# Mutating an antibody Fv against a helix-turn-helix protein

The target is a helix-turn-helix domain-containing protein from Phyllobacteriaceae: MTATDPLLKAREVADMLRISIPSLYRRIDDGTIPPPIKLGHLSRWSRADVMAALASAKGREAAHGRSR

The starting Fv, numbered sequentially along each chain (H: marks heavy-chain residues, L: light-chain residues, and unprefixed residues are the target's): VH: EVKLVESGGGLVQPGGSLKLSCATSGFTVSKFNMYWVRQNSEKRLEWVAFIKAKNGKIFYADIVKGRFTISRDNAKNTLYLQMSRLKSEDTAMYYCTRMDLGYSSSENDDYMNNDWGQGTLVTVSA VL: DIQMTQTTSSLSASLGDRVTISCRASQDVDEIINWYQQKPDGTVKLLIFYNEYLQSGVPSRFSGSGSGTDYSLTISNLEQEDIATYFCQQLEDKPYTFGGGTKLEIL

A model of the two together, with the target as the first chain:
Amino acid sequence: MTATDPLLKAREVADMLRISIPSLYRRIDDGTIPPPIKLGHLSRWSRADVMAALASAKGREAAHGRSR
Amino acid sequence: EVKLVESGGGLVQPGGSLKLSCATSGFTVSKFNMYWVRQNSEKRLEWVAFIKAKNGKIFYADIVKGRFTISRDNAKNTLYLQMSRLKSEDTAMYYCTRMDLGYSSSENDDYMNNDWGQGTLVTVSA
Amino acid sequence: DIQMTQTTSSLSASLGDRVTISCRASQDVDEIINWYQQKPDGTVKLLIFYNEYLQSGVPSRFSGSGSGTDYSLTISNLEQEDIATYFCQQLEDKPYTFGGGTKLEIL
């Protein structure tokens, strides 16, 4: 994580991914999206971690599509 | 049909022990996040304990940590709460609950699994 | 711990009214808040999950709103069956604390 990488709130992550907040938490529960960084009681995500998860999902999609 | 039935409550002296059971049907208990929640005589609801479906990780409210143990028996489809060193402030109706977003489609915004039993009363009195 | 405060413990209204029940968190809960109805017989039912999502089977006259620390449940066109106590709960962080409840009575 770079020194300038902003931490994101749940709404910001959901908006970035174009999904609902319940859908975001379902993706956290199934391991697709990493769990939040906890700052006390606050939940925050690294933008880099979210983007890495998106890249991993794209890789799985490509591999899955070829096996069909 | 989803069903949760608590049992094992009763009158117990301070310092005593009780084991609560929650018999479930209509779903597989190990596949969902399961909780114990209690309601005291002032009608205040308190989260007590939680066991995660995914990794079985367990969490307790600080006020019961070290005294209460949540567990499940997957063969019997049953959730348990072992309570020890009971105090008068533990007097409450104890509910077994399923609180789980569930997995179906990525677009399912109209449903959360949220099921409560009828509760079992625990009274801690000298 | 995150404290959830429902400042109105009891509320009276007439059939057909629109009522708003408030819930305040001691810190930002990022809209991860549920609303429950507890009937006089003690049965508990989820109405709204994650602030704004109406649970399937719950009438559309129930709605949730809010952000940050301030949240509300609104009941439009109040019906006799809405006599109950209403609780908020945050699920942002453990322990998953509840508000103290708001008892709704029909005049």

All structures and outcomes here are computed, not measured, so real binding may differ.

1. H:D109E lengthens a CDR-H3 aspartate that hydrogen-bonds to S20. Should it be avoided? Not necessarily; it is predicted to be neutral. The glutamate finds no lasting partner, and the backbone hydrogen bonds from H:L101 and H:Y111 to R26 disappear. However, H:D110 takes over S20, H:Y103 rests on R26 and H:K52 pairs with D29, which probably compensates. The starting design stays.

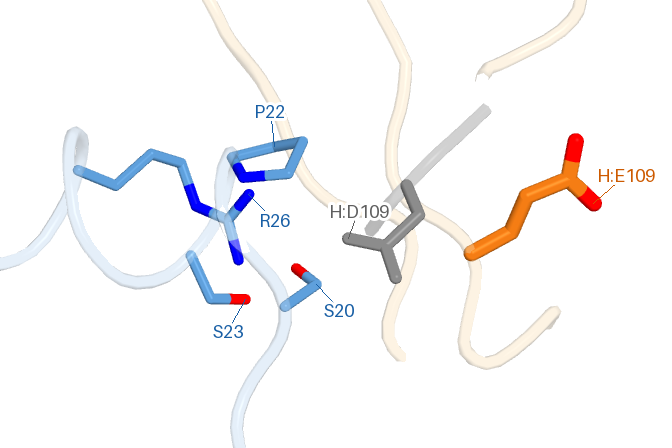
H:D109E near S20, P22, S23 and R26, with the old side chain gray, the new one orange and the target's residues blue. Throughout, dashed lines are the polar contacts of just the one model drawn; the text goes by what most predictions agree on, which may be fewer bonds.

2. L:E31H + L:I32L changes two CDR-L1 residues: L:E31 forms a salt bridge with R11, and L:I32 lies against Y25. In the model, does this tighten or loosen the complex? It loosens it. The leucine still meets Y25, but the histidine only grazes R11, and L:D30 loses its salt bridges to K9 and R44. Removing an acid opposite R11 is a plausible cause, though neither mutation is tested alone.

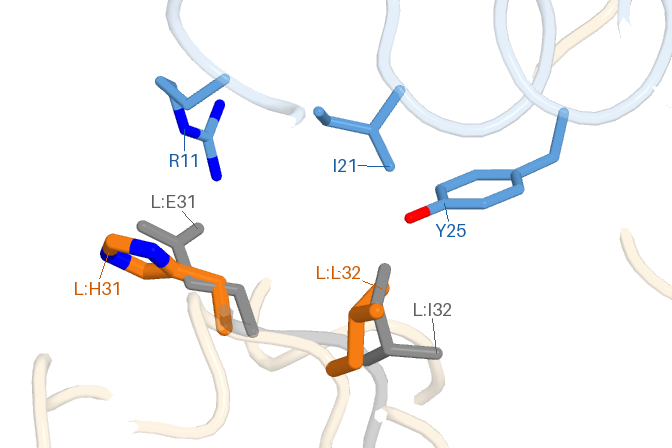
L:E31H + L:I32L beside R11, I21 and Y25.

3. L:D30S removes the CDR-L1 acid that pairs with K9 and R44. Does it reduce affinity? No, predicted affinity seems steady. The serine merely brushes A10 and I21, while H:E107 gains a hydrogen bond to S23. These salt bridges appear dispensable, perhaps because neighboring acids keep the loop negative. The mutation is not kept.

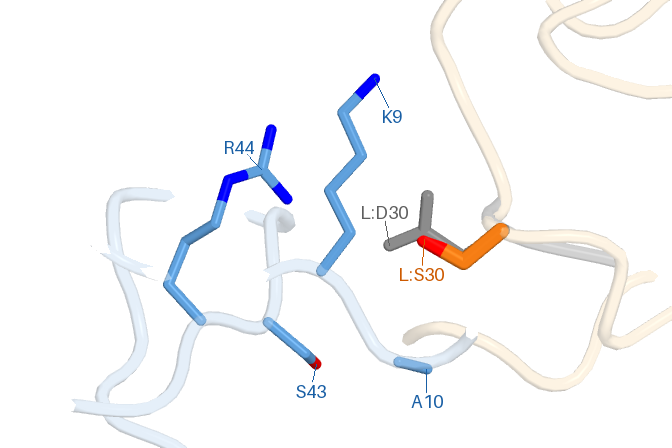
L:D30S with K9, A10, S43 and R44.

4. L:D28Y replaces another CDR-L1 acid paired with K9. Does this mutant at least equal the best design so far? Yes, it roughly matches it in the prediction, without replacing it. The tyrosine hydrogen-bonds to K9 and leans on L42, and H:E107 reaches S23. These gains may offset the lost charge pairing, which includes that between L:D30 and K9.

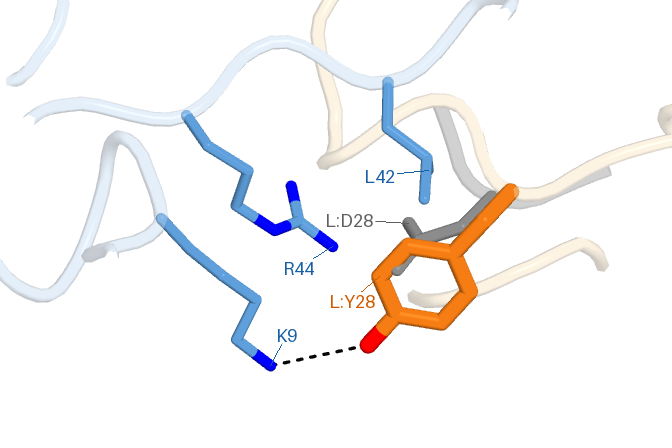
L:D28Y among K9, L42 and R44.

5. H:L101E alters a CDR-H3 leucine that packs against Y25 and R26 and makes a backbone hydrogen bond with R26. How well does the mutant bind? Less well than before, the model suggests. The glutamate touches P22, Y25 and R26, but the hydrogen bond goes, as does one from L:E92 to S43. Its charge also lies close to D29, so repulsion probably contributes.

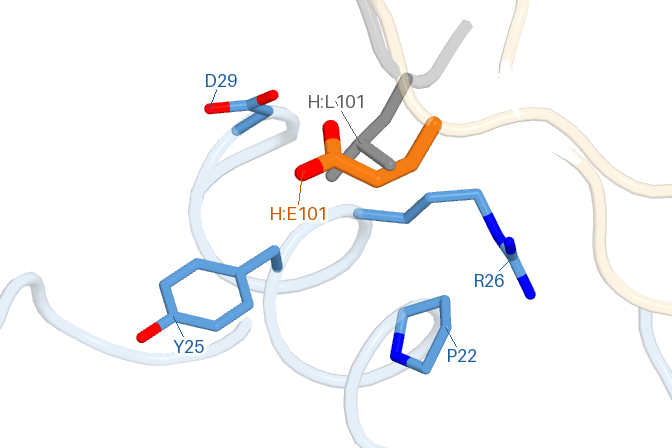
H:L101E facing P22, Y25, R26 and D29.

6. L:F49L + L:Y50G shrinks a framework residue resting on P22 and a CDR-L2 residue covering I21, P22 and Y25. Should this pair be avoided? Yes, predicted binding drops sharply. The model cannot place the binder reliably, so there are no new contacts to read. Glycine has no side chain, and together the mutations may leave too little to cover this hydrophobic patch.

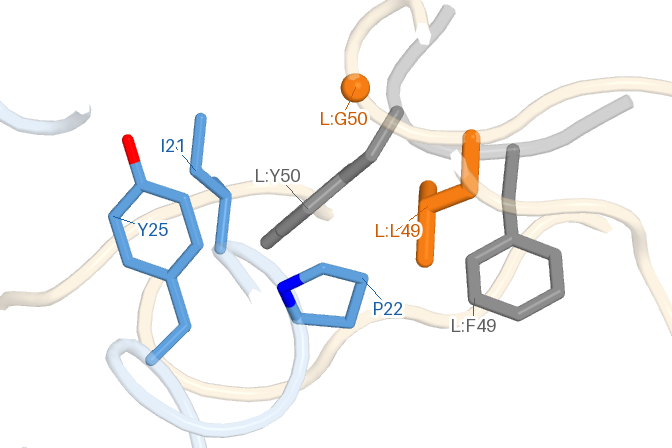
L:F49L + L:Y50G with I21, P22 and Y25.

7. H:L101E + H:S106H again changes the leucine on Y25 and R26, along with a CDR-H3 serine that has no stable target contact. Is the modelled complex tighter or looser? It is looser. The glutamate hardly reaches R26 and the histidine finds no partner. Since H:L101E also fares worse alone, it is the likelier cause, and a nonpolar side chain seems to suit this site better.

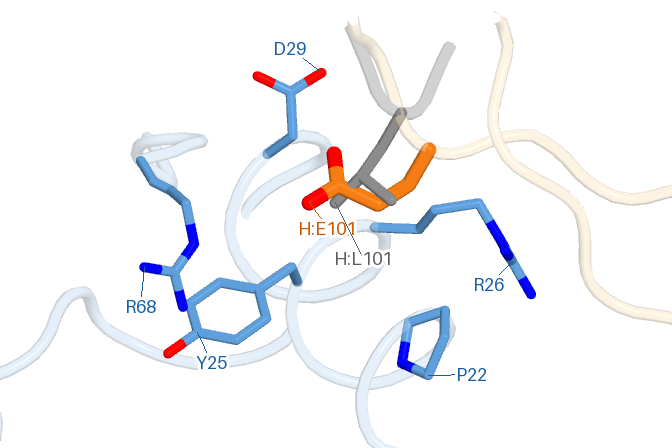
H:L101E with P22, Y25, R26, D29 and R68.

8. H:Y111Q + L:D93R changes a CDR-H3 residue with a backbone hydrogen bond to R26, and a CDR-L3 acid that pairs with K38 and hydrogen-bonds to H41. Does affinity fall? Yes, computed affinity decreases. The glutamine preserves the bond to R26. The arginine still contacts H41 but brings positive charge beside K38, and L:E92 loses its backbone bond to that lysine. The charge reversal is the stronger suspect, though it is not isolated.

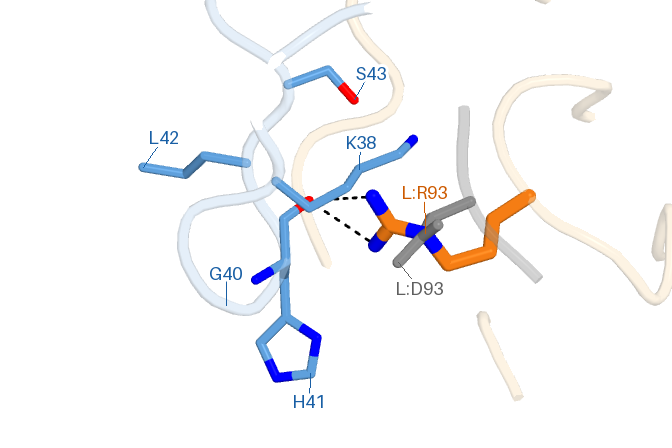
L:D93R beside K38, G40, H41, L42 and S43.

9. H:Y111E + L:F49W changes the same partner of R26 and enlarges the framework ring on P22. Is this mutant as good as the best design so far? No, it is predicted to fall short. The tryptophan stays on P22, but the glutamate makes no lasting contact, H:L101 stops packing on R26, and L:D30 lets go of K9. A weaker hold on R26 may matter, although the bulkier ring could also be responsible.

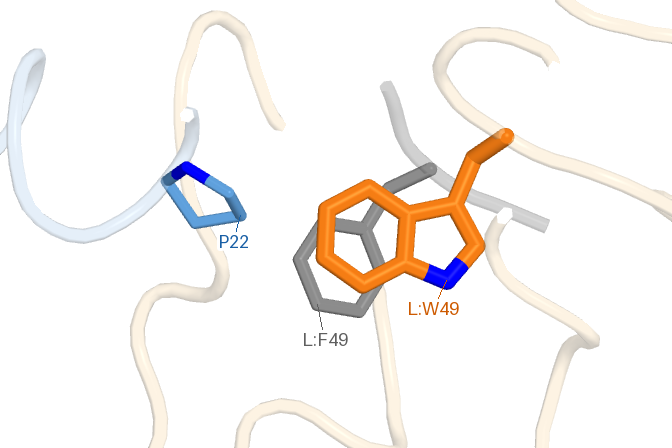
L:F49W against P22.

10. H:G102D + L:Y50L replaces a CDR-H3 glycine that skims R26 and the tyrosine over I21, P22 and Y25. How well does the binder do now? It is expected to bind less well. The leucine retains I21 and P22, the aspartate has no steady partner, and the pose shifts. H:L101 leaves Y25 and R26, while H:Y103 and H:S104 move onto Y25. Losing the flexible glycine may reshape the loop, but the two effects cannot be separated.

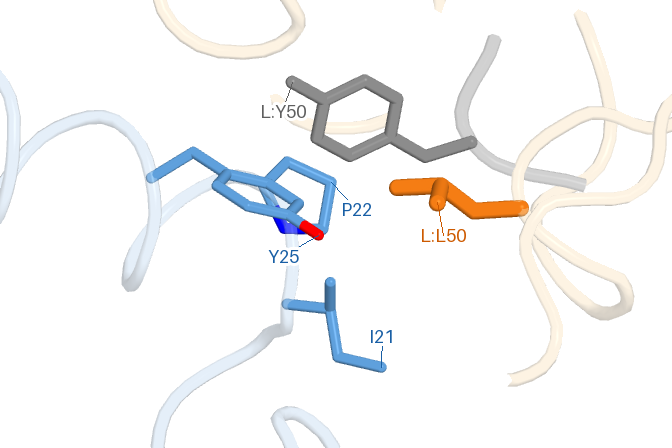
L:Y50L beside I21, P22 and Y25.

11. H:N108E adds an acid at a CDR-H3 position only lightly touching R26. Should it be avoided? Not necessarily; predicted binding is about the same. The glutamate makes a backbone hydrogen bond with R26 but no salt bridge, so its charge seems to add little. It is not carried forward.

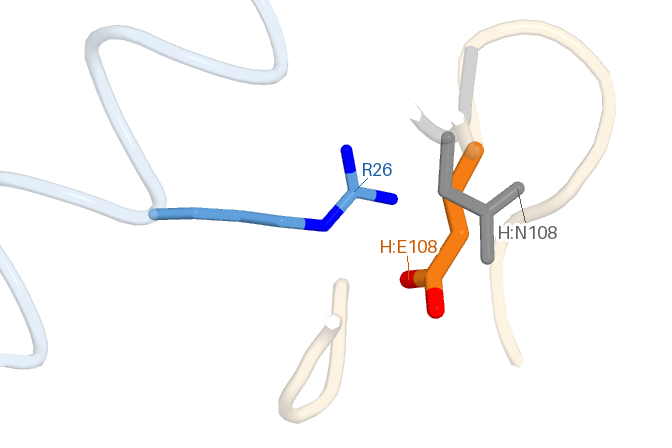
H:N108E next to R26.

12. H:S106T + L:E31W changes the CDR-H3 serine with no stable contact and the CDR-L1 glutamate paired with R11. Does the computed complex tighten or loosen? It loosens. The threonine has no partner, and the tryptophan lies against R11 without balancing its charge. CDR-H3 contacts also rearrange, with H:L101 leaving Y25. Both mutants lacking L:E31 fare worse, suggesting that R11 prefers an acid, though each carries a second mutation.

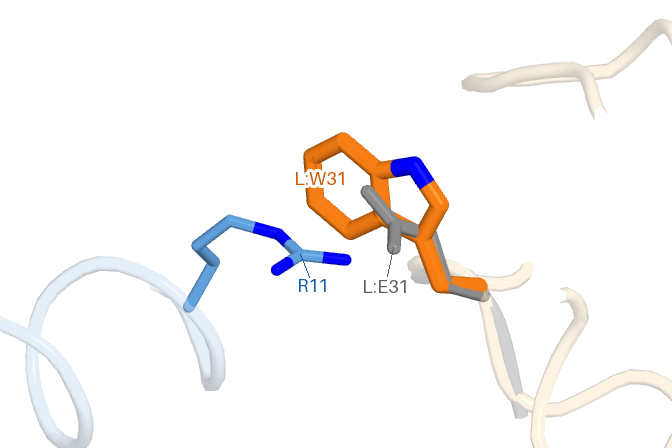
L:E31W against R11.

13. H:Y111D + L:Y50R puts charges in place of the tyrosine bonded to R26 and the tyrosine covering I21, P22 and Y25. Does this reduce affinity? Yes, predicted affinity falls a long way. No dependable pose emerges. Arginine seems ill suited to a hydrophobic patch surrounded by basic residues, but the aspartate may share the blame.

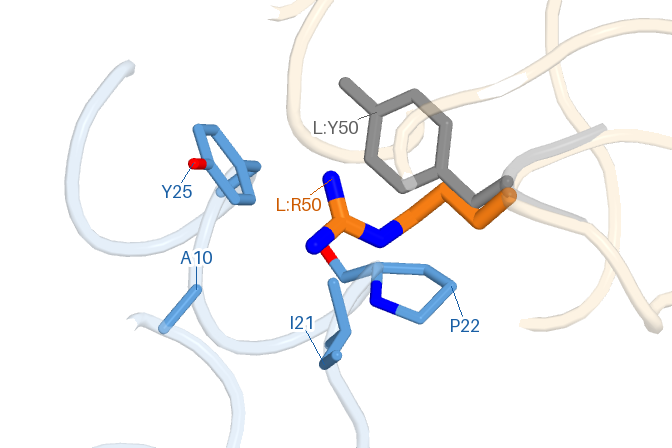
L:Y50R, laid onto the earlier design's pose, with A10, I21, P22 and Y25.

14. H:D109N removes the charge from the aspartate that hydrogen-bonds to S20. Does this mutant keep up with the best design so far? Yes, the model rates them about equal. As with H:D109E, the new residue disengages, backbone bonds to R26 are lost, and H:D110 takes over S20, here also touching P22. The loop seems able to swap partners at little cost. The starting design stays.

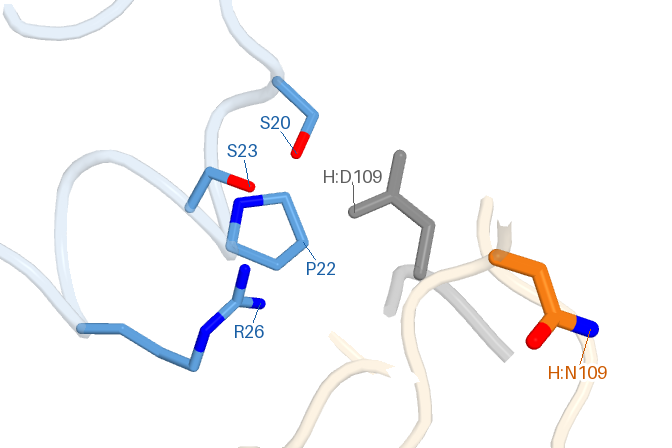
H:D109N near S20, P22, S23 and R26.

15. L:Q27S shortens a CDR-L1 glutamine that rests against H41. How well does the mutant bind? Better than before, according to the prediction. The serine only brushes H41 and L42, and no new contact explains the gain; a small residue may simply fit more easily beside this target loop. This becomes the best design so far.

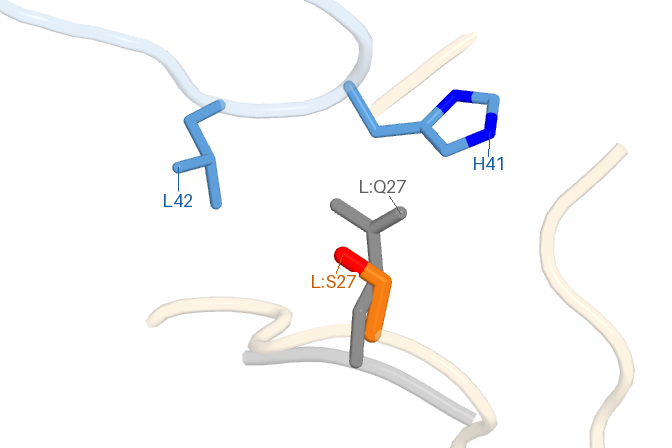
L:Q27S beside H41 and L42.

16. L:Y53D, added to the L:Q27S design, replaces a CDR-L2 ring that packs on P22. Should it be avoided? Yes, modelled binding drops steeply. The aspartate makes no lasting contact, and the salt bridges from L:D28 to K9 and from L:E31 and L:E52 to R11 vanish. The ring probably helps seat the light chain so that those charges can meet. The mutation is dropped.

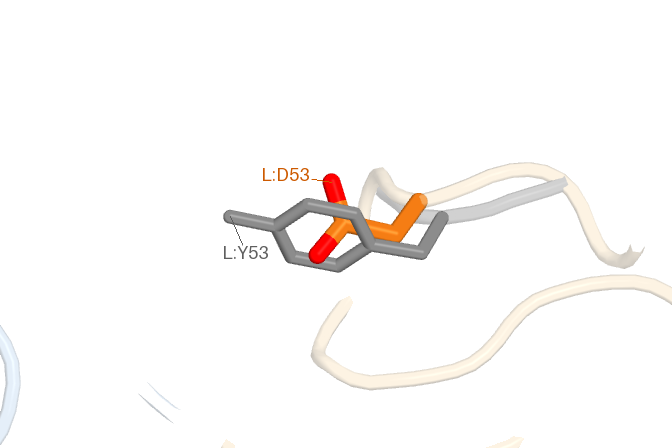
L:Y53D, with the old binder laid onto the new pose and no target residue close enough to be drawn.

17. L:D28E + L:Y50V, also added to the L:Q27S design, lengthens the acid paired with K9 and shrinks the tyrosine over I21, P22 and Y25. In the model, does the complex tighten or loosen? It tightens. The glutamate reaches R44 as well as K9, the valine keeps I21 and P22 while giving up Y25, and H:E107 gains a salt bridge to R26. Longer reach and compact packing may both help, but neither is isolated. Both mutations are kept.

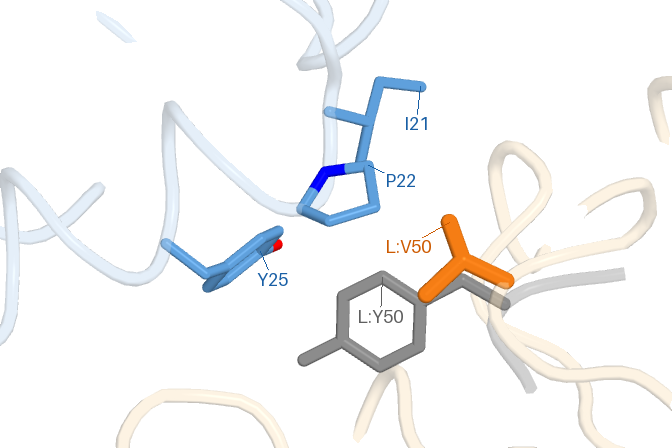
L:Y50V beside I21, P22 and Y25.

18. H:N113D + L:E92D builds on that design. The CDR-H3 asparagine has no stable target contact, while the CDR-L3 glutamate has a backbone hydrogen bond with K38 and bonds to the side chain and backbone of S43. Is affinity reduced? No, predicted affinity increases. H:D113 finds no partner, and L:D92 retains these bonds except the one to the S43 backbone. The contacts do not explain the gain, though extra negative charge may suit this basic target. Both mutations are kept.

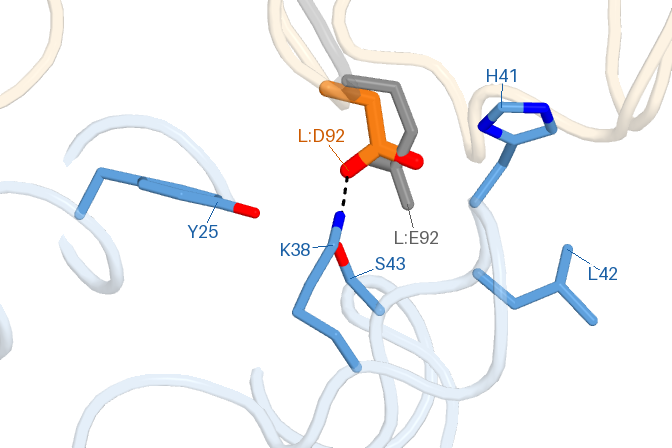
L:E92D with Y25, K38, H41, L42 and S43.

The best design overall carries H:N113D + L:Q27S + L:D28E + L:Y50V + L:E92D and is predicted to bind far better than the start, with a confidently modelled interface: VH: EVKLVESGGGLVQPGGSLKLSCATSGFTVSKFNMYWVRQNSEKRLEWVAFIKAKNGKIFYADIVKGRFTISRDNAKNTLYLQMSRLKSEDTAMYYCTRMDLGYSSSENDDYMDNDWGQGTLVTVSA VL: DIQMTQTTSSLSASLGDRVTISCRASSEVDEIINWYQQKPDGTVKLLIFVNEYLQSGVPSRFSGSGSGTDYSLTISNLEQEDIATYFCQQLDDKPYTFGGGTKLEIL

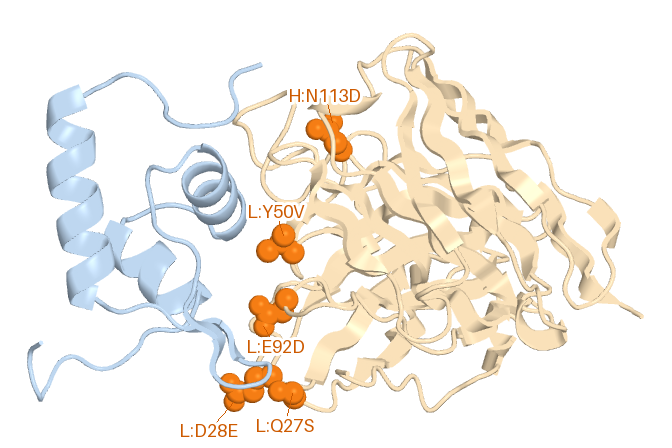
The final complex, with the target pale blue, the binder pale orange and the side chains that differ from the start as orange spheres.

The predictions favor a binder that covers the hydrophobic patch of I21, P22 and Y25 with uncharged side chains. L:F49, L:V50 and L:Y53 gather around P22, while L:I32 and H:L101 rest on Y25. Single mutants support keeping the ring at L:53 and the leucine at H:101 most directly. At L:50, a compact valine serves in combination with L:D28E.

Around this patch, they favor acids facing the target's basic residues: L:E28 at K9 and R44, L:E31 and L:E52 at R11, L:D93 at K38, and H:E107 at R26 and R27. L:D92 adds hydrogen bonds to K38 and S43, and a small serine suits L:27 beside H41. L:30, H:108 and H:109 tolerate the changes tried.

The predictions argue against acids at H:101 or L:53. Less certainly, because these mutations come in pairs, they disfavor glycine or arginine at L:50, a positive charge at L:93 and loss of the acid at L:31.